# Substitutions in a nanobody against Piscirickettsia thioredoxin

The target is thioredoxin from Piscirickettsia.

Target sequence: METLLCLTNENFDQTVEDNELTVVEFHADWCEPCRSFDKVFVEVAKEHADVVFAKIDTEKEVELAREFHVRSIPRLMIFKKNVVVADQTGELPFDVVNDLIKQAKSLDMSDIHQHMAKQFLS

Starting nanobody, numbered sequentially rather than by an antibody scheme: QVQLQESGGGLVQAGGSLRLSCAASGRTFIINSFGWFRKAPGKEREFVAAIVRVDDTTYYADSVKGRFAFSRDNAKNTVYLQMNSLKPEDTAVYYCVADWRRGGNLPDSDSYDYWGQGTQVTVSS

Here is the predicted structure of the unmutated complex.
Amino acid sequence: METLLCLTNENFDQTVEDNELTVVEFHADWCEPCRSFDKVFVEVAKEHADVVFAKIDTEKEVELAREFHVRSIPRLMIFKKNVVVADQTGELPFDVVNDLIKQAKSLDMSDIHQHMAKQFLS
Amino acid sequence: QVQLQESGGGLVQAGGSLRLSCAASGRTFIINSFGWFRKAPGKEREFVAAIVRVDDTTYYADSVKGRFAFSRDNAKNTVYLQMNSLKPEDTAVYYCVADWRRGGNLPDSDSYDYWGQGTQVTVSS
């Protein structure tokens, strides 16, 4: 059985900085949709051995959840080269998560930076 | 967490110059933009300037264009606001700000999660 990484305030920075892609689920033990989504998360992780899959327990990591404005769970974030490139709330099916990761892998970071500049001009 | 520390504020005569500095520490690798806001008594916080980390493109409020220059130190997590031709209406507490999100309205104070303590700038007649 593959073990998903437990992210905490102590290992968050190294994990995100040292890896091109990190897929993060914010969750809690009491959250039934999170438990259902965990099954999808594990199955998608098997298809992407080159990607770090990690979980943040929002009951233990209150400051991380606050920093990223996590107000409802499950919440999925994808970090690419230190930038959040995907941010979704709610239980997601396998195909949606898989497609988000494929899109993140193909994403040109220069296009992301251009989108940020356009937001100011709009 | 990201922590921002401003410095360089003070008292200056109208027409003078000041250079504000803002040093970032902590989880700085996630910062995508820096900005400056100012708060004068009886006024709402006002956008002053922003810089986008990816290419150092700068943006300015109309009231400061041509007088203020925002820059970033390549080697350090420090940004600078050079303020020239200062006017009494520039008197305010100046706040360094930063954001981790990849999008947002740069002049909107709600677009920034990280705020410094502020540094007072006073421009006398």
């Amino acid at each position: 059985m593959e073990t998903l990484l437990c992210l905490t305030n102590e290992n968050f920075d190294q994990t995100v900085e040292d890896n091109e892609l990190t897929v993060v689920e914010f969750h809690a033990d009491w959250c039934e949709p999170c438990r259902s989504f965990d099954k999808v998360f594990v199955e998608v992780a098997k298809e992407h051995a080159d990607v770090v899959f990690a979980k943040i327990d929002t009951e233990k990591e209150v400051e991380l959840a606050r920093e990223f404005h996590v107000r409802s769970i499950p919440r999925l974030m994808i970090f690419k080269k230190n930038v959040v490139v995907a941010d979704q709330t709610g239980e997601l099916p396998f195909d949606v998560v898989n497609d988000l990761i494929k899109q993140a892998k193909s994403l040109d970071m220069s296009d992301i930076h251009q989108h940020m500049a356009k937001q100011f001009l709009s | 967490q990201v922590q921002l520390q401003e410095s360089g504020g003070g008292l200056v005569q109208a027409g003078g110059s000041l250079r504000l500095s803002c040093a970032a520490s902590g989880r700085t690798f996630i910062i995508n933009s820096f900005g400056w806001f100012r708060k004068a008594p009886g006024k709402e916080r006002e956008f002053v300037a922003a810089i986008v980390r990816v290419d150092d493109t700068t943006y300015y409020a109309d009231s400061v264009k041509g007088r203020f220059a925002f820059s970033r130190d390549n080697a350090k997590n420090t940004v600078y606001l050079q303020m020239n031709s200062l006017k009494p209406e520039d008197t305010a507490v100046y706040y360094c700000v930063a954001d981790w999100r990849r999008g947002g309205n740069l002049p909107d104070s709600d677009s920034y999660d990280y705020w410094g303590q502020g540094t007072q700038v006073t421009v006398s007649s």

All structures and binding outcomes described here are predicted by computation; none is measured.

## 1. G103N

G103N, in CDR3, improves predicted binding over the starting design. The glycine only grazes target Met116, and the asparagine brushes target His115 and Gln119 instead. Such faint contacts do not explain the gain. This mutant becomes the incumbent, the best design so far and the basis for further substitutions.

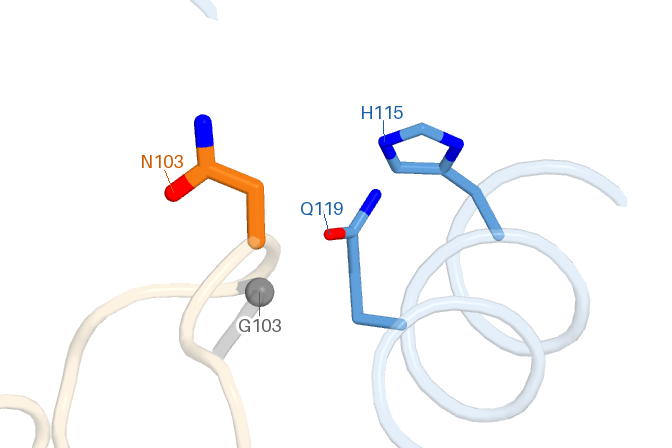
G103N beside target His115 and Gln119, with the old side chain gray, the new one orange and target residues blue. These views use one predicted model apiece and draw its polar contacts as dashes; the discussion ignores those that don't recur across predictions.

## 2. R27L and G104L

With R27L in CDR1 and G104L in CDR3, the mutant ranks far worse, and the incumbent stays. Binder Arg27 forms salt bridges with target Asp13 and Glu67, hydrogen-bonds to Asn9 and lies against Phe12, whereas binder Gly104 hardly reaches target Gln119. The mutant cannot be placed reliably. Losing a positive charge between acidic residues is a plausible cause, although replacing the glycine could also strain CDR3.

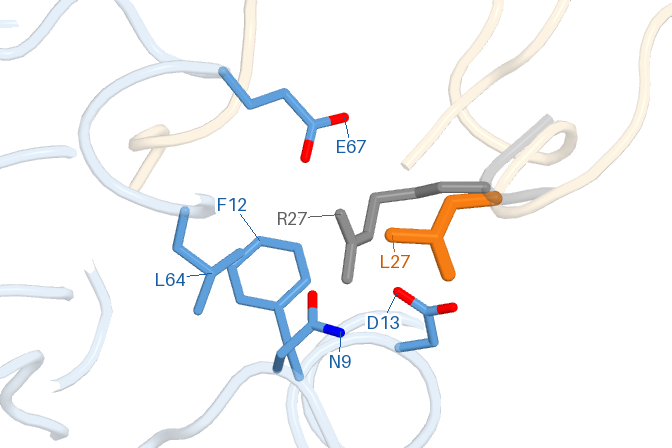
R27L, overlaid on the incumbent's pose, with target Asn9, Phe12, Asp13 and Glu67.

## 3. F29H and D113L

F29H in CDR1 and D113L in CDR3 are together predicted to impair binding severely, and neither is kept. Binder Phe29 rests against target Phe12, Asp13, Val16, Glu17 and Asn82, while binder Asp113 hydrogen-bonds to target His69. Histidine may be too polar for the former site, and a leucine side chain cannot hydrogen-bond, but no dependable complex emerges to support either explanation.

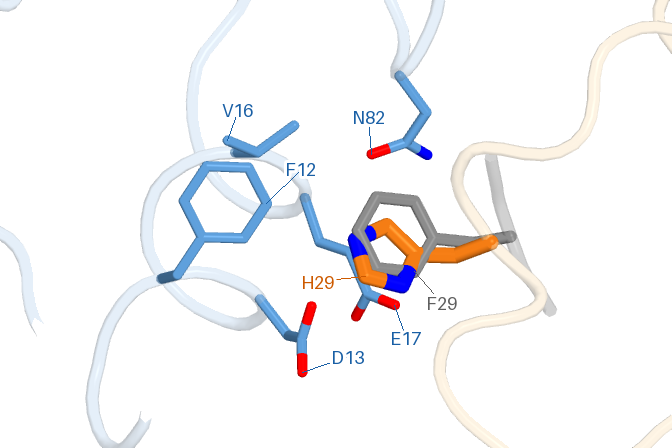
F29H with target Phe12, Asp13, Val16, Glu17 and Asn82.

## 4. I30Y, G35D, R102Y and N105D

Combining I30Y and G35D in CDR1 with R102Y and N105D in CDR3 gives a mutant that comes out ahead in the prediction. Binder Tyr30 keeps the isoleucine's contact with target Phe68 and adds packing and a hydrogen bond to Glu67. Binder Tyr102 gives up the arginine's hydrogen bond to the target Val85 backbone and its contact with Met116, lying instead along Val83, Val85, Ile112 and His115. A ring plausibly suits this largely nonpolar patch.

Binder Asp35 just reaches target Phe120, and position 105 loses a faint contact with target Gln119. The pose also shifts: binder Tyr114 replaces Trp100 in bonding to the target Glu67 backbone, while binder Pro107 and Asp113 release target Phe120 and His69, respectively. No substitution can be credited alone, and all four enter the incumbent.

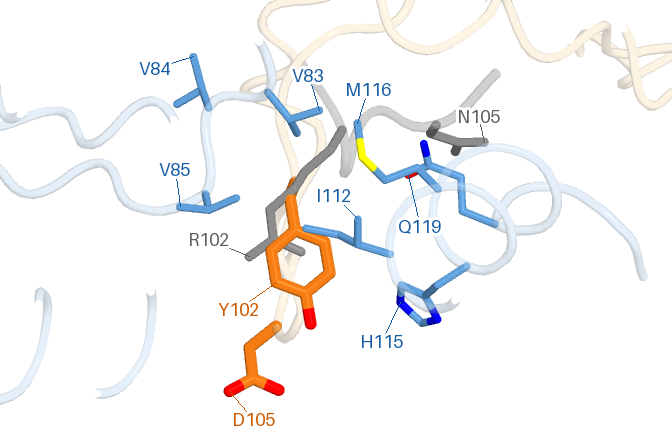
R102Y and N105D with target Val83, Val85, Ile112, His115, Met116 and Gln119.

## 5. F29K and Y102L

Predicted binding is greatly reduced by F29K with Y102L, so both are dropped. Binder Lys29 forms a salt bridge with target Glu17 and a hydrogen bond to the Asp13 backbone, but the ring's packing is gone. Binder Tyr30 leaves target Glu67 for Phe12 and Asp13, and binder Leu102 retains only target Val85 and Ile112. The new polar contacts apparently cannot repay the lost burial of nonpolar surface.

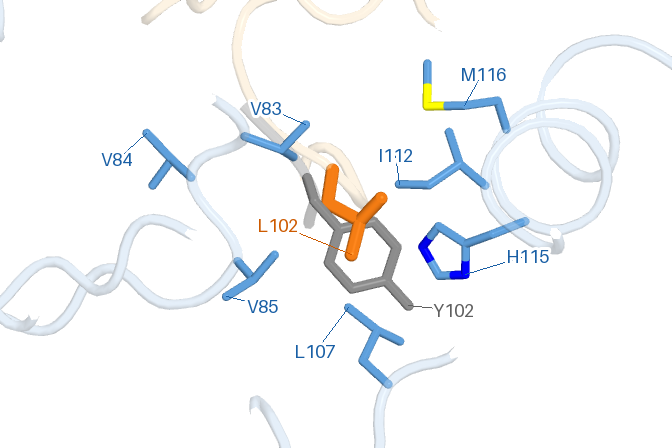
Y102L with target Val83, Val85, Ile112 and His115.

## 6. Y102M

Y102M alone leaves predicted binding essentially unchanged, and the incumbent keeps its tyrosine. Like leucine, methionine holds target Val85 and Ile112 while losing Val83 and His115. The lost contacts therefore seem dispensable, which points to F29K as the likelier cause of the previous mutant's decline.

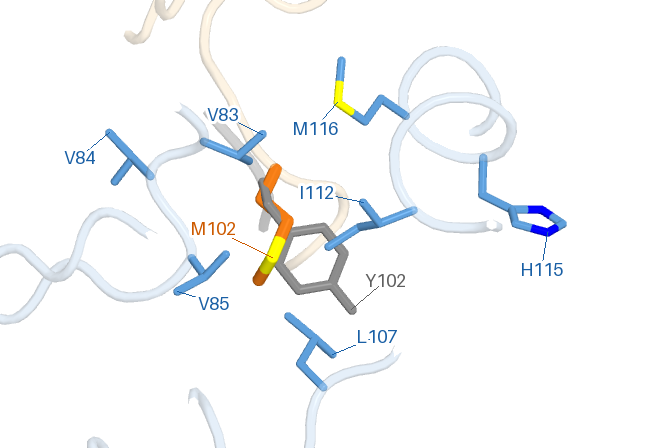
Y102M with target Val83, Val85, Ile112 and His115.

## 7. F29W, Y30F, D35I and D99S

The mutant carrying F29W, Y30F and D35I in CDR1 and D99S in CDR3 ranks about level with the incumbent and does not replace it. Binder Trp29 preserves most of the phenylalanine's packing, trades target Glu17 for Phe79 and hydrogen-bonds to Asp13. Binder Ile35 settles against target Phe120, and binder Asp105 gains a salt bridge with target Lys118. Meanwhile, binder positions 30 and 99 lose their hydrogen bonds to target Glu67 and Gln119, respectively. Gains and losses may cancel.

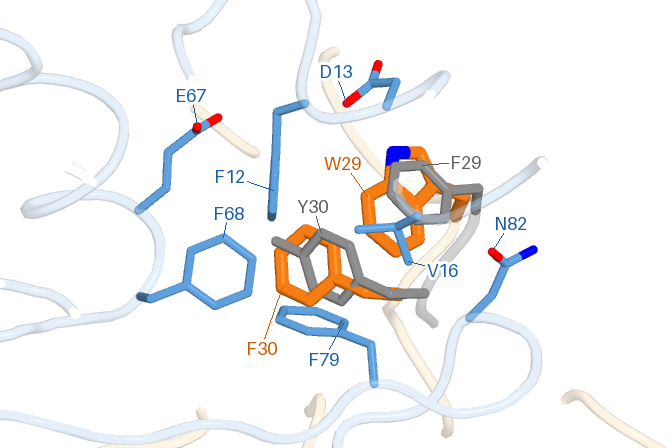
F29W and Y30F with target Phe12, Asp13, Val16, Glu67, Phe68 and Phe79.

## 8. R27Y and D99M

With R27Y and D99M, the nanobody is expected to be a much weaker binder, and the pair is discarded. Its position on the target is uncertain. Tyrosine cannot reproduce the arginine's salt bridges to target Asp13 and Glu67, and methionine is ill suited to the aspartate's hydrogen bond with target Gln119. Either loss could contribute.

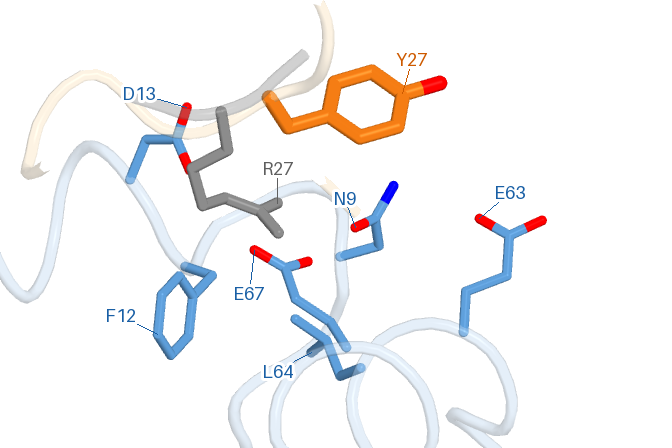
R27Y, overlaid on the incumbent's pose, with target Asn9, Phe12, Asp13 and Glu67.

## 9. Y112K

Y112K, in CDR3, makes no appreciable difference to predicted binding and is not adopted. The tyrosine only skims target Arg75 and Asp87. The lysine stays at the fringe of Asp87 without forming a salt bridge, so neither side chain appears to contribute much here.

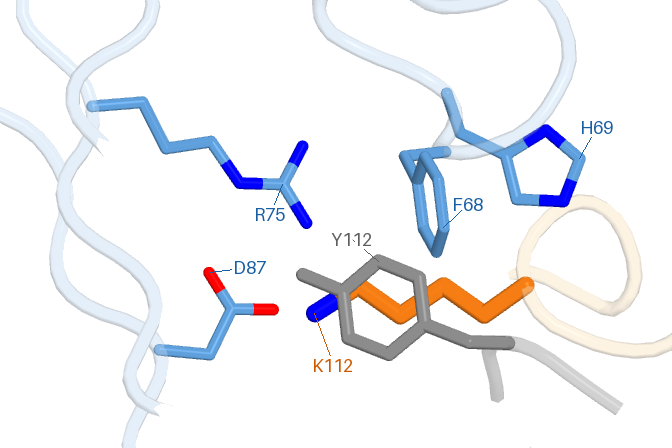
Y112K with target Phe68, His69, Arg75 and Asp87.

## 10. R27Y, F29G, D99K and Y114N

R27Y, F29G, D99K and Y114N together put the mutant far behind in the prediction, and the incumbent stands. They remove the charge and the ring that meet target Asp13 and Phe12, the aspartate bonded to target Gln119, and the CDR3 tyrosine lying against target Glu67. No trustworthy bound structure results, and the damage cannot be apportioned.

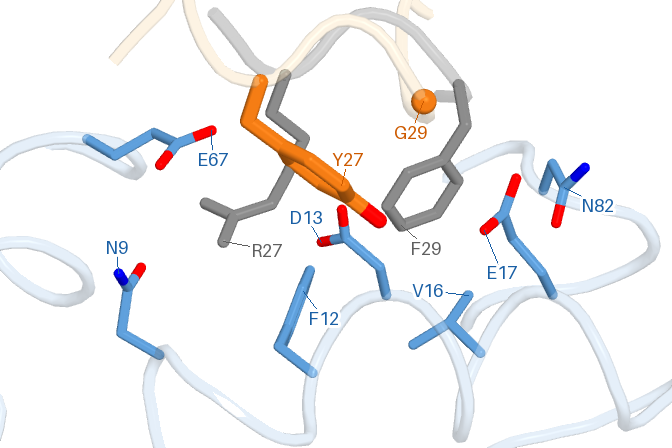
R27Y and F29G, overlaid on the incumbent's pose, with target Phe12, Asp13, Val16 and Glu67.

## 11. R27H, F29T, Y59H and Y112W

A mutant with R27H, F29T, Y59H and Y112W ranks far worse and is set aside. Its binding mode is unresolved. In the incumbent, Tyr59 of CDR2 contacts target Ala117, and binder Tyr112 is peripheral. Suspicion falls more on CDR1, where a mostly neutral histidine replaces the salt-bridging arginine and a small threonine replaces the ring against target Phe12 and Val16.

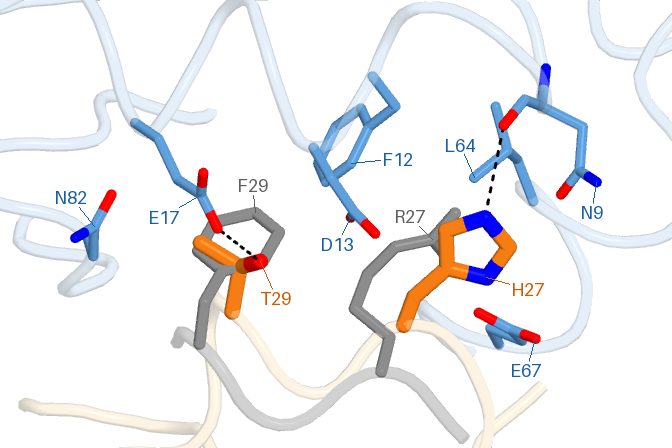
R27H and F29T with target Asn9, Phe12, Asp13, Glu17, Glu67 and Asn82.

## 12. D99G

D99G on its own reduces predicted binding, so the aspartate stays. The hydrogen bond to target Gln119 disappears, and new packing between binder Asp55 and target His113 does not make up the difference. Serine loses the same bond in mutant 7 at no net cost. Either its companion substitutions compensate, or glycine does further harm by loosening CDR3.

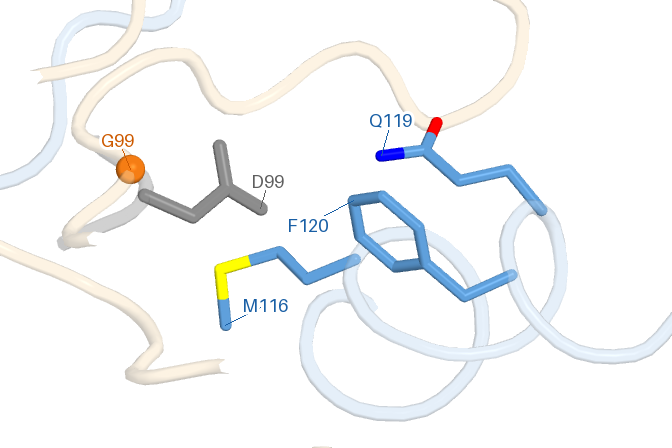
D99G with target Met116, Gln119 and Phe120.

## 13. N103G and D113H

N103G and D113H, both in CDR3, are predicted to improve binding, and this mutant becomes the incumbent. Neither outgoing residue has a persistent target contact at this stage. The restored Gly103 lightly touches target His115, and binder His113 just meets target His69. These slight contacts leave the gain unexplained, and the two effects cannot be separated.

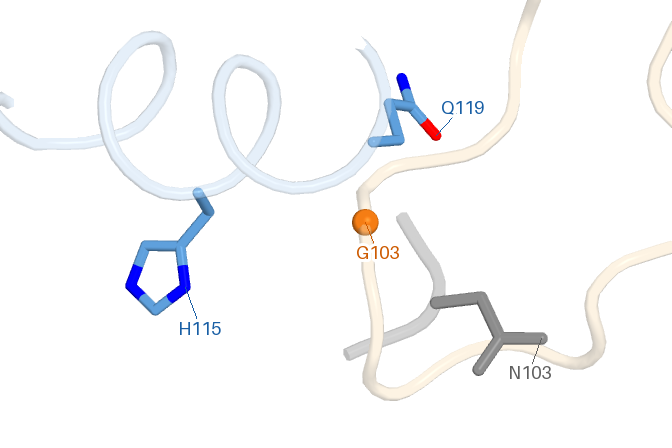
N103G with target His115 and Gln119.

## 14. F29R

Predicted binding is sharply reduced by F29R alone, and the incumbent is retained. The arginine forms a salt bridge with target Glu17 but abandons Phe12 and Val16. Neighboring binder Arg27 loses its packing against target Phe12 and Asp13 as binder Tyr30 moves in. As with lysine, pairing charges seems a poor exchange for covering this nonpolar surface with a ring.

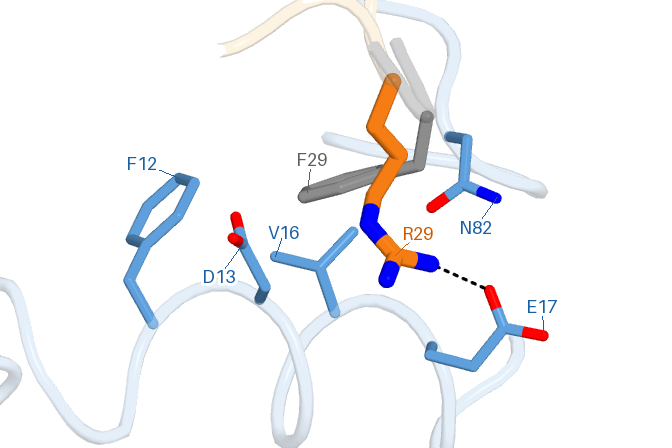
F29R with target Phe12, Asp13, Val16, Glu17 and Asn82.

## 15. F29H, Y30D, D35M and P107K

F29H, Y30D and D35M in CDR1, with P107K in CDR3, yield a mutant expected to be a far weaker binder, and none is kept. Without a reliable complex, the reasons are tentative. Histidine makes position 29 more polar, and binder Asp30 would bring negative charge toward target Glu67. Binder Asp35, by now resting against target Phe120, is also replaced, and binder Pro107 may shape its loop despite making no lasting target contact.

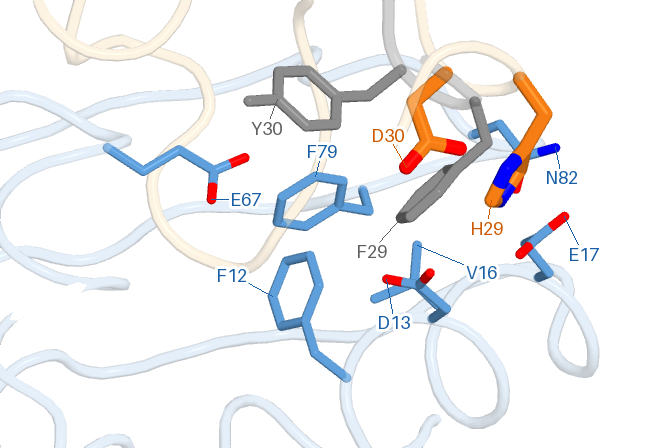
F29H and Y30D, overlaid on the incumbent's pose, with target Phe12, Val16, Glu67 and Phe68.

## What the target asks of a binder

The best design is mutant 13, which ranks far better than the start and has a confidently predicted interface. It carries I30Y, G35D, R102Y, N105D and D113H.

Final sequence: QVQLQESGGGLVQAGGSLRLSCAASGRTFYINSFDWFRKAPGKEREFVAAIVRVDDTTYYADSVKGRFAFSRDNAKNTVYLQMNSLKPEDTAVYYCVADWRYGGDLPDSDSYHYWGQGTQVTVSS

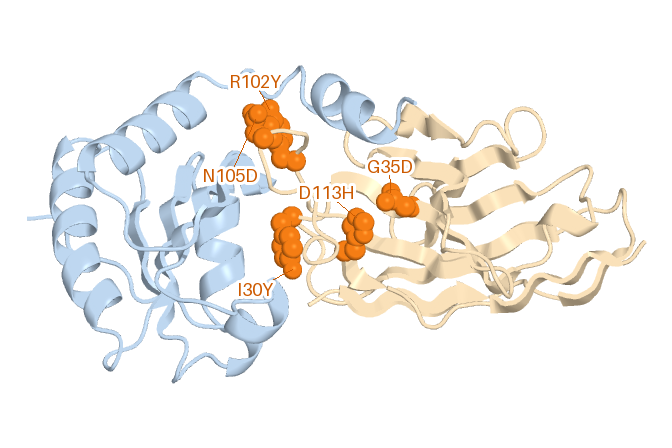
The final complex, with the target pale blue, the binder pale orange and side chains that differ from the start as orange spheres.

The predictions favor a large, hydrophobic aromatic residue at binder position 29, against target Phe12 and Val16. Phenylalanine serves, and tryptophan appears tolerated in combination. They also favor binder Arg27 between target Asp13 and Glu67: every mutant lacking it falls far behind, although it is never replaced alone.

Binder Tyr30 meets target Glu67 and Phe68, while position 102 accepts tyrosine or methionine against target Val85 and Ile112. Aspartate is preferred to glycine at binder position 99. The final model also places binder Trp100 against target Phe68, Met77 and Val84, binder Tyr114 against target Glu67 and His69, and binder Phe47 and Tyr59 around target Phe120, though no mutant isolates their contributions.

Above all, the predictions argue against trading the ring at position 29 for a charged side chain, even one that gains a salt bridge. Small or polar residues there, and loss of the positive charge at position 27, also appear best avoided.